# Editing a minibinder against a Priestia glutamine amidotransferase

A lone phenylalanine, flanked by a tyrosine and a glutamate on a β-strand, marks the site examined here on a class II glutamine amidotransferase from Priestia. The binder was a 64-residue miniprotein. All structures and binding outcomes below were predicted by computer, and none was measured.

Target sequence, possibly one domain of the enzyme: MCGIFGFIGSKPDLSLLKEIGELASTRGVHGWGVASDRYFEVGNGKLEQKIDILDSFKDESWLIGHCRLATFGNYNGVVQPLRSERHIFAHNGNVYNYKYLANYIHYTMKTDCDSEVIGALLDVGYSLRKVSQLLNQPYAILTTTKKGMSAIRKGLPLFVSEREEGTYFCSRAFDRSEPLKEGREYSYK

Starting binder: MERFRITFDPDSPEQTVVIELPEGWRLRVTAEPGEAADVEVAADRNGVQVVSATGDHVRVRLER

Backbone model:
Amino acid sequence: MCGIFGFIGSKPDLSLLKEIGELASTRGVHGWGVASDRYFEVGNGKLEQKIDILDSFKDESWLIGHCRLATFGNYNGVVQPLRSERHIFAHNGNVYNYKYLANYIHYTMKTDCDSEVIGALLDVGYSLRKVSQLLNQPYAILTTTKKGMSAIRKGLPLFVSEREEGTYFCSRAFDRSEPLKEGREYSYK
Amino acid sequence: MERFRITFDPDSPEQTVVIELPEGWRLRVTAEPGEAADVEVAADRNGVQVVSATGDHVRVRLER
Repeated sequence: MCGIFGFIGSKPDLSLLKEIGELASTRGVHGWGVASDRYFEVGNGKLEQKIDILDSFKDESWLIGHCRLATFGNYNGVVQPLRSERHIFAHNGNVYNYKYLANYIHYTMKTDCDSEVIGALLDVGYSLRKVSQLLNQPYAILTTTKKGMSAIRKGLPLFVSEREEGTYFCSRAFDRSEPLKEGREYSYK
Repeated sequence: MERFRITFDPDSPEQTVVIELPEGWRLRVTAEPGEAADVEVAADRNGVQVVSATGDHVRVRLER
């Protein structure tokens, strides 16, 4: 269990951004990261206790946040969101076949984090939907794309709300949100 | 992408490290005061990634 939240649009409503950040932090209390084009903030503990760091993102046209629960394995301090050559993304779930997938596309893993392979697959040209079809475990993924941002889930929660200023995402339901339909790629600018 | 490892001593008054990158880009890394922190960052003109981190709060900014 971990928390994803995010935004893409003109610039976020800071109050709503803090709401989804707080909700995501209830799913992961051991660490957090929030990234945009030029900012990356990371910390220990529960993001809710440091929610005002989101003020730094008030003028950003997109951001992705991840709240970690250390329930499974050690990732040597690896922090999400992750950055591949062409994508910034957050992933909830396990990719038990990540070594097979990496070998299949001739990718040399740079960390021990299974989620890394998702970025590698996107980088070689797979759509997010096709990447998801290669995963054999429940997932939720939010990623930047060439055109904007894409999201998909199956078996793990991810909710979306489209507003006038842009689109918000969270691993927990929030005001005026709907769950993504499973296995369906949603894309936004 | 170049990788940098920055360690913040909790007793040091230094809270910010600035690393010069090609073409006038700078990587600014700031830690919470009075806290030990160890952060590994990958960066170039296109963006930043925190590869690993310890500490209560570390802020990484790419600026020009």

The binder's sixth strand initially paired with that target strand, with binder V58, V60 and L62 making backbone hydrogen bonds to target V42, F40 and R38, respectively. Its fifth strand lay against target F40, V42, V79 and R83. Each candidate was compared with the parent, the best design up to that point.

## Q49G+V58I+R59Y

This candidate ranked lower than the starting design. In the parent, binder Q49 rested against target R83, V58 paired with target V42, and R59 formed a salt bridge with target E41. The candidate could not be placed reliably on the target. Glycine tends to weaken strands and tyrosine cannot form a salt bridge, so either may have contributed, but the swaps were not separated.

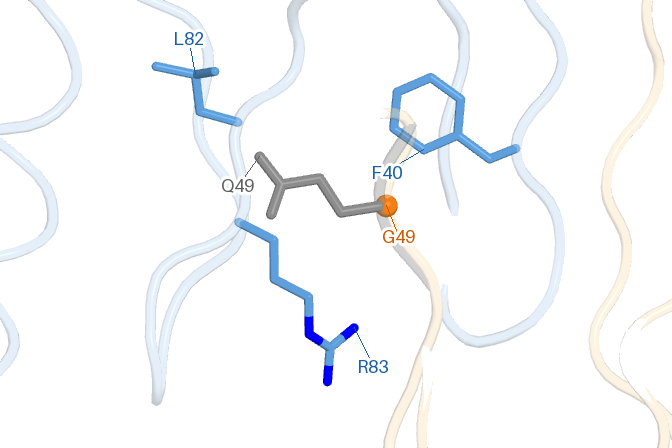
Q49G is laid onto the parent's pose near target F40, L82 and R83, with the old side chain gray, the new one orange and target residues blue. Here and below, any dashes link polar atoms that lie close in one sampled model; the description keeps to bonds found in a majority of the models.

## P13D+V48I+D56N

Together these swaps ranked far higher, and the candidate became the parent. On the binder's fifth strand, V48 had only grazed the target, whereas I48 packed against target Y39 and F40. Binder V60 also began packing on target F40. Binder loop position 13 made no lasting contact before or after, and N56 lost the backbone bond D56 had made with target N44. Isoleucine's longer reach toward the aromatic rings is a plausible explanation, though no single swap can take the credit.

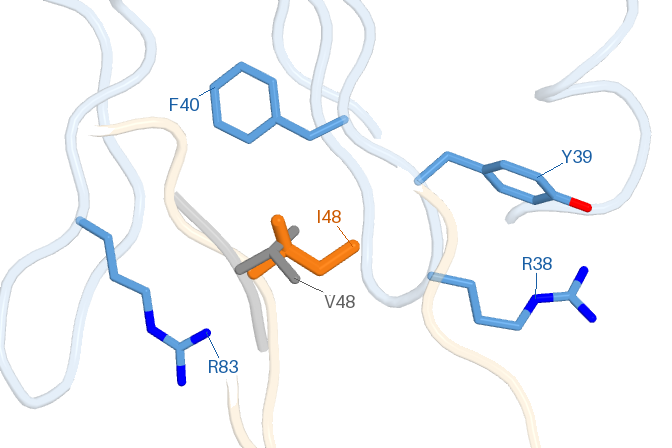
V48I is shown beside target R38, Y39, F40 and R83.

## L62F

Phenylalanine near the end of the binder's sixth strand ranked far lower. The pose shifted: position 62 traded its backbone bond with target R38 for one with F40, and binder V60 now paired with target V42. Binder M1 and Q49 came off target R83, and I48 left target Y39. The ring probably fitted poorly at the original spot, letting the strand slip by two residues.

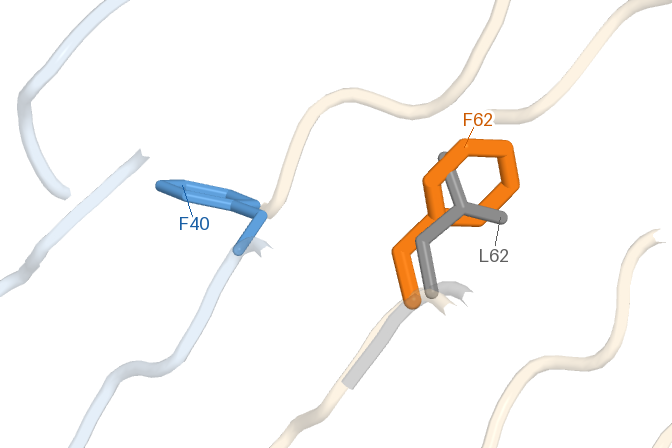
L62F is shown with target F40, the old binder laid onto the new pose.

## L62M

Methionine at the same position ranked lower. It only brushed target R38, losing leucine's backbone bond, while binder I48 and V60 lost their packing on target Y39 and F40, respectively. Hydrophobicity alone seemed insufficient, and leucine's branched shape may have seated the strand end better.

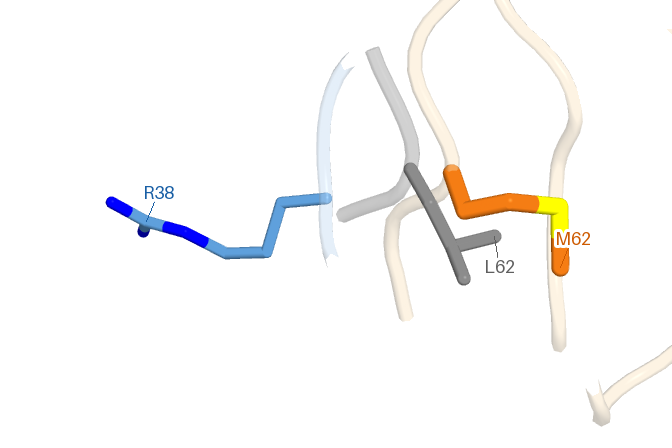
L62M is shown next to target R38.

## M1D+V50I+V58Y

This combination ranked far lower and gave no dependable pose. Binder M1 had lain against target R83, V50 against target F40, V42 and V79, and V58 had paired with target V42. Enlarging both valines may have crowded the interface, although their effects cannot be told apart from that of M1D.

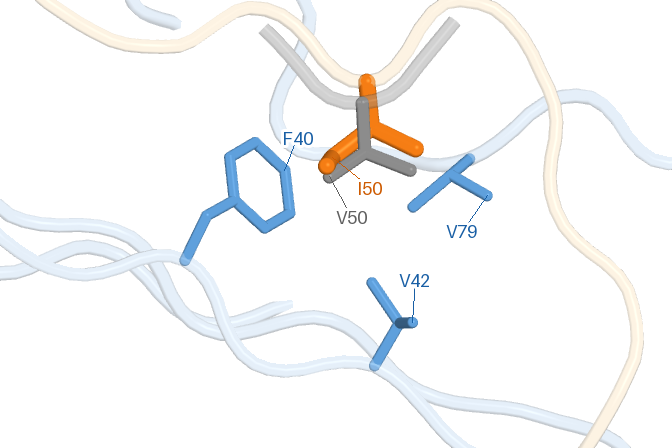
V50I is laid onto the parent's pose among target F40, V42 and V79.

## E32V+I48T+V51I

The candidate ranked far lower with these swaps. Valine removed the salt bridge from binder loop residue E32 to target K50, and T48 merely skimmed the target where I48 had packed on Y39 and F40. Binder position 51 stayed marginal, near target G77 to V79. Packing by binder M1, A53 and V60 also disappeared. Losing the charge pair, the nonpolar contact or both could explain the drop.

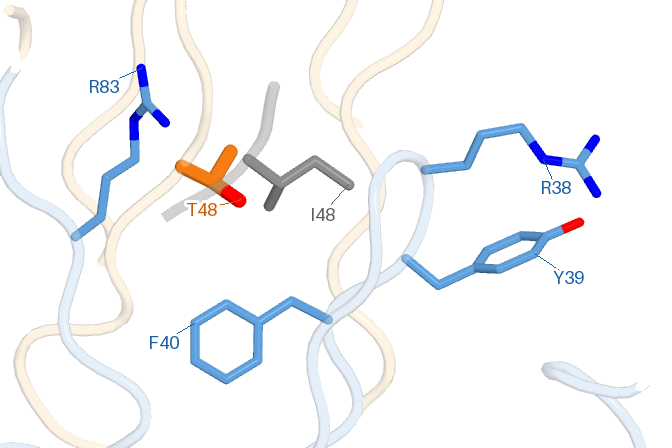
I48T is shown with target R38, Y39, F40 and R83.

## Q49D

Aspartate on the binder's fifth strand ranked higher and was carried into the new parent. Like glutamine, it packed against target R83. Binder N56 gained a backbone bond with target N44, while V50 lost touch with target V79. A negative charge beside arginine probably helped, although D49 formed no salt bridge in the model.

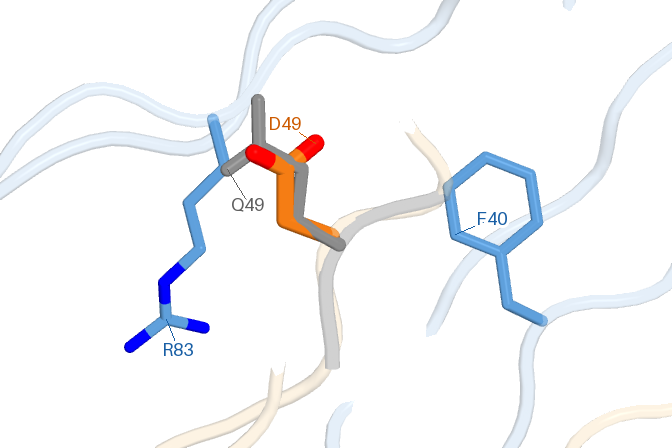
Q49D is shown near target F40 and R83.

## V50M

A far lower rank followed this swap. Binder V50 had packed on target F40 and V42, but methionine made only glancing contact with target G77 and V79. The pose moved, pulling binder M1 and D49 off target R83 and I48 off target Y39. The long side chain apparently could not occupy the space that suited valine.

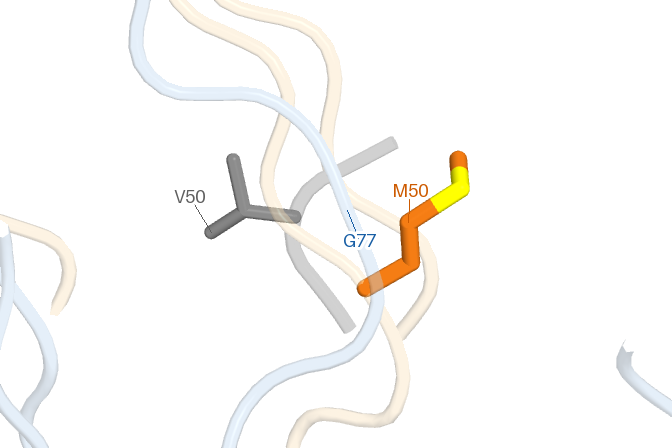
V50M is shown with target G77, the old binder laid onto the new pose.

## D49Y

Tyrosine ranked lower than aspartate. It kept the packing on target R83 and added L82, while binder G47 gained a backbone hydrogen bond to target R83 and V50 regained target V79. These added contacts do not explain the decline, which may instead reflect the loss of negative charge near the arginine.

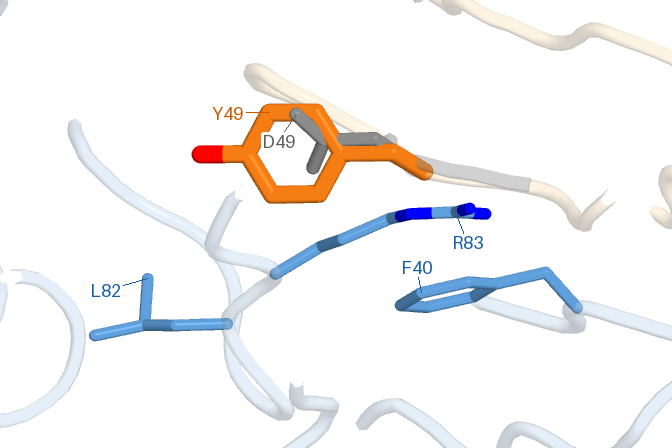
D49Y is shown beside target F40, L82 and R83.

## R61Y

This swap in the binder's sixth strand ranked far lower. R61 had packed on target Y39, and with tyrosine no reliable pose emerged. A long, flexible, positive side chain may suit that ring better than a rigid aromatic one, but there were no new contacts to check this against.

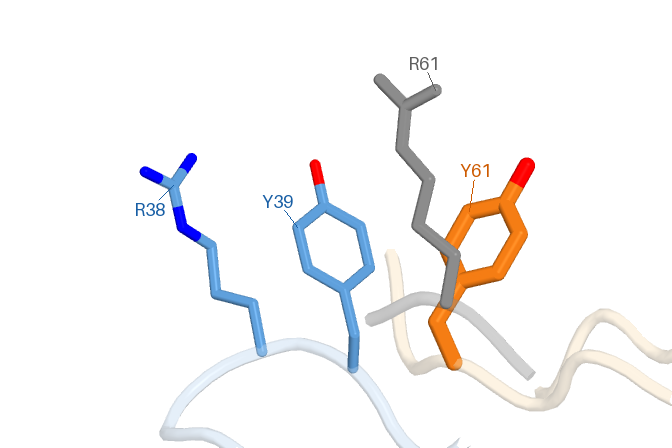
R61Y is shown near target R38 and Y39.

## V50N

Asparagine at binder position 50 ranked far lower. The binder adopted a different pose, with N50 just grazing target G77 and V78 instead of packing on F40 and V42. A polar amide is a poor match for those nonpolar side chains. Taken with methionine, this suggested that both shape and hydrophobicity mattered.

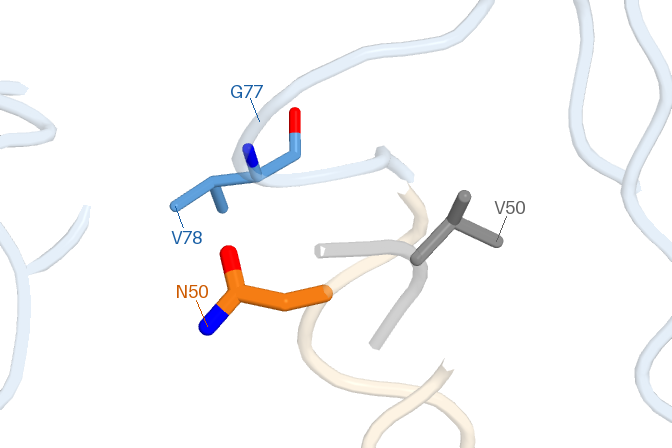
V50N is shown with target G77 and V78, the old binder laid onto the new pose.

## L62R

The arginine candidate ranked lower. Binder R62 kept the backbone bond with target R38 and added a salt bridge and a hydrogen bond to target D37, while binder G47 bonded to target R83. However, leucine's packing on target R38 was gone. The new polar contacts apparently did not make up for it, and leucine outranked every replacement tried.

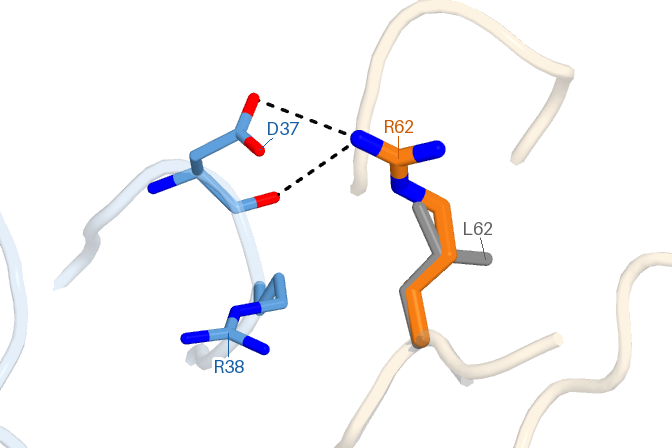
L62R is shown beside target D37 and R38.

## R61K

Lysine ranked higher, making this candidate the parent. Binder K61 packed on target Y39 as arginine had. Elsewhere, binder V50 regained target V79 and A53 gained a backbone bond with target G77, while N56 lost its bond with target N44. The slimmer side chain may have let the binder settle toward the target's G77 loop, though the local contact does not explain the gain.

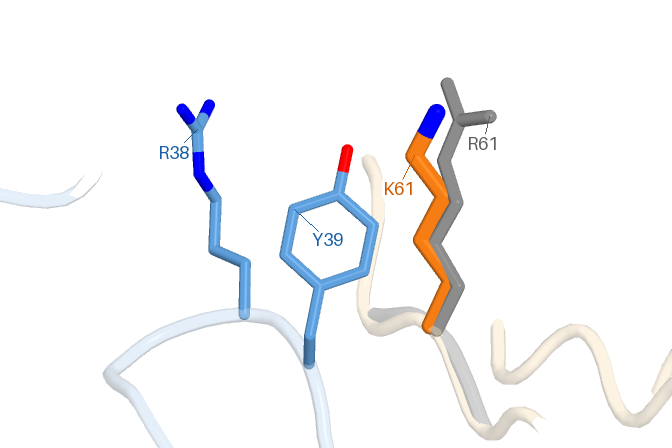
R61K is shown near target R38 and Y39.

## A53S

Serine on the binder's fifth strand ranked far lower. A53 had packed on target V42 and made backbone hydrogen bonds to target Y75 and G77, whereas S53 scarcely reached G77. Binder V50, G55 and H57 lost contacts with target V79, N44 and I53, respectively, although N56 gained a hydrogen bond to target N44. A hydroxyl was probably unwelcome in this snug, nonpolar spot.

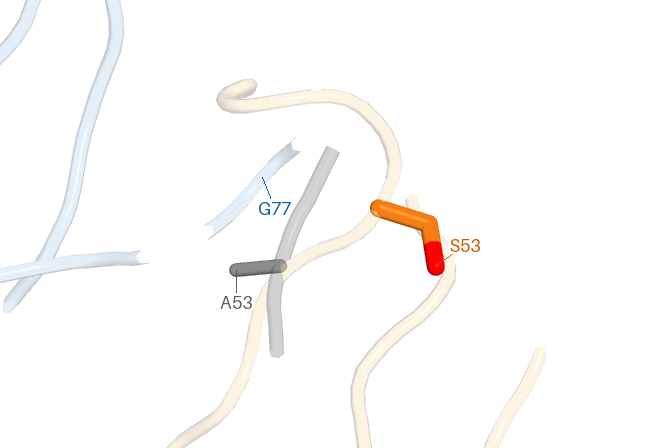
A53S is shown with target G77, the old binder laid onto the new pose.

## A53P

Proline also ranked lower, though by less. It gave up alanine's packing and hydrogen bonds, retaining only a light touch on target G77. Binder V50 left target V79 and H57 left target I53. Proline has no backbone NH to donate, and a new backbone bond from binder S52 to target G77 may have partly compensated. Alanine appeared to fit best by being small, nonpolar and free to pair its backbone.

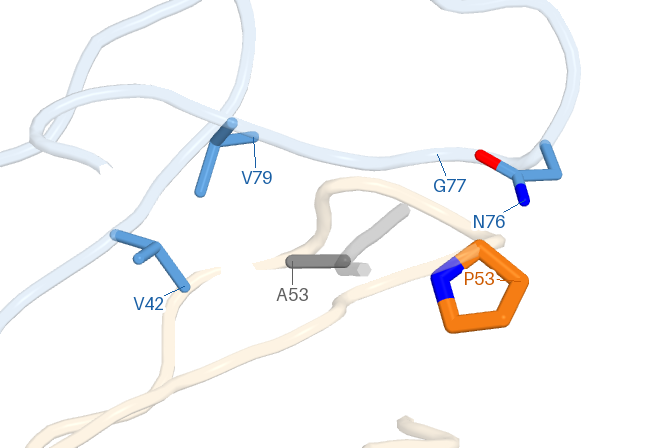
A53P is shown among target V42, N76, G77 and V79.

## M1D

On its own, this swap at the binder's N-terminus ranked lower. Methionine had packed against target R83, which aspartate hardly reached. Unlike position 49, this one seemed to need length and nonpolar surface more than an opposite charge.

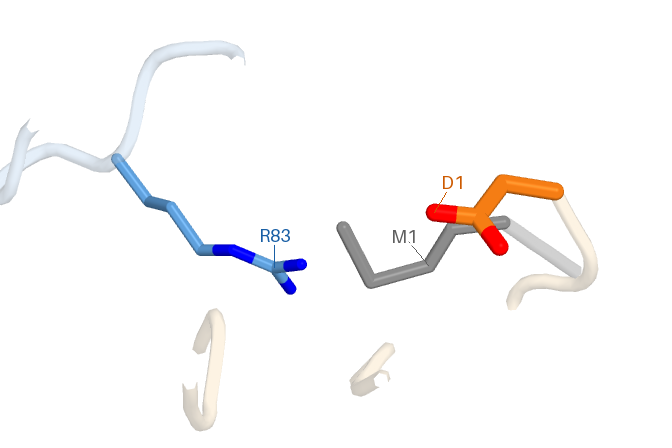
M1D is shown next to target R83.

## H57V

Valine in the loop before the binder's sixth strand ranked far lower. H57 had packed on target W32 and I53 and hydrogen-bonded to target E41, and without it the binder had no trustworthy placement. Valine offers neither a flat ring nor a polar side-chain atom, so it probably could fill neither role.

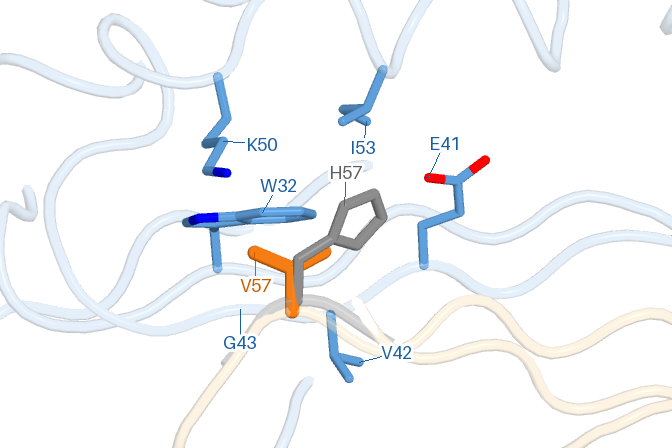
H57V is laid onto the parent's pose among target W32, E41, V42, G43, K50 and I53.

## The resulting design

The best design carried P13D+V48I+Q49D+D56N+R61K. It ranked far higher than the start, with a confidently predicted interface.

Final binder: MERFRITFDPDSDEQTVVIELPEGWRLRVTAEPGEAADVEVAADRNGIDVVSATGNHVRVKLER

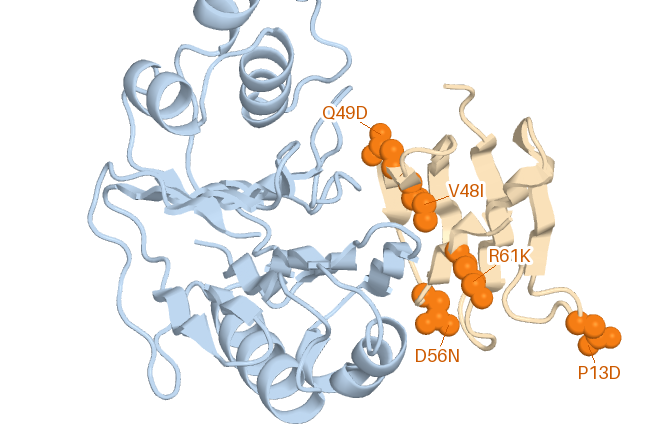
The whole final complex is shown with the target pale blue, the binder pale orange and side chains that differ from the start as orange spheres.

## What the target wants

The predictions favored a binder strand paired in register with target R38, F40 and V42, through binder L62, V60 and V58. Beside it, they favored closely fitted nonpolar side chains: valine at binder 50 against target F40, V42 and V79, alanine at 53 against target V42, and leucine at 62 against target R38. Isoleucine at binder 48 covered target Y39 and F40, though it was never tested alone.

Around that core, the preferred residues were histidine at binder 57 for target W32, I53 and E41, lysine at 61 for target Y39, and aspartate at 49 with methionine at 1 for target R83. The best model also held salt bridges from binder E32, D44 and R59 to target K50, R83 and E41, whose individual value was not isolated.

The predictions argued against longer or polar replacements at binder 50, serine or proline at 53, valine at 57, aspartate at 1, and aromatic rings at 49, 61 or 62. They also disfavored methionine or arginine at binder 62, where even a new salt bridge ranked below leucine's simple packing.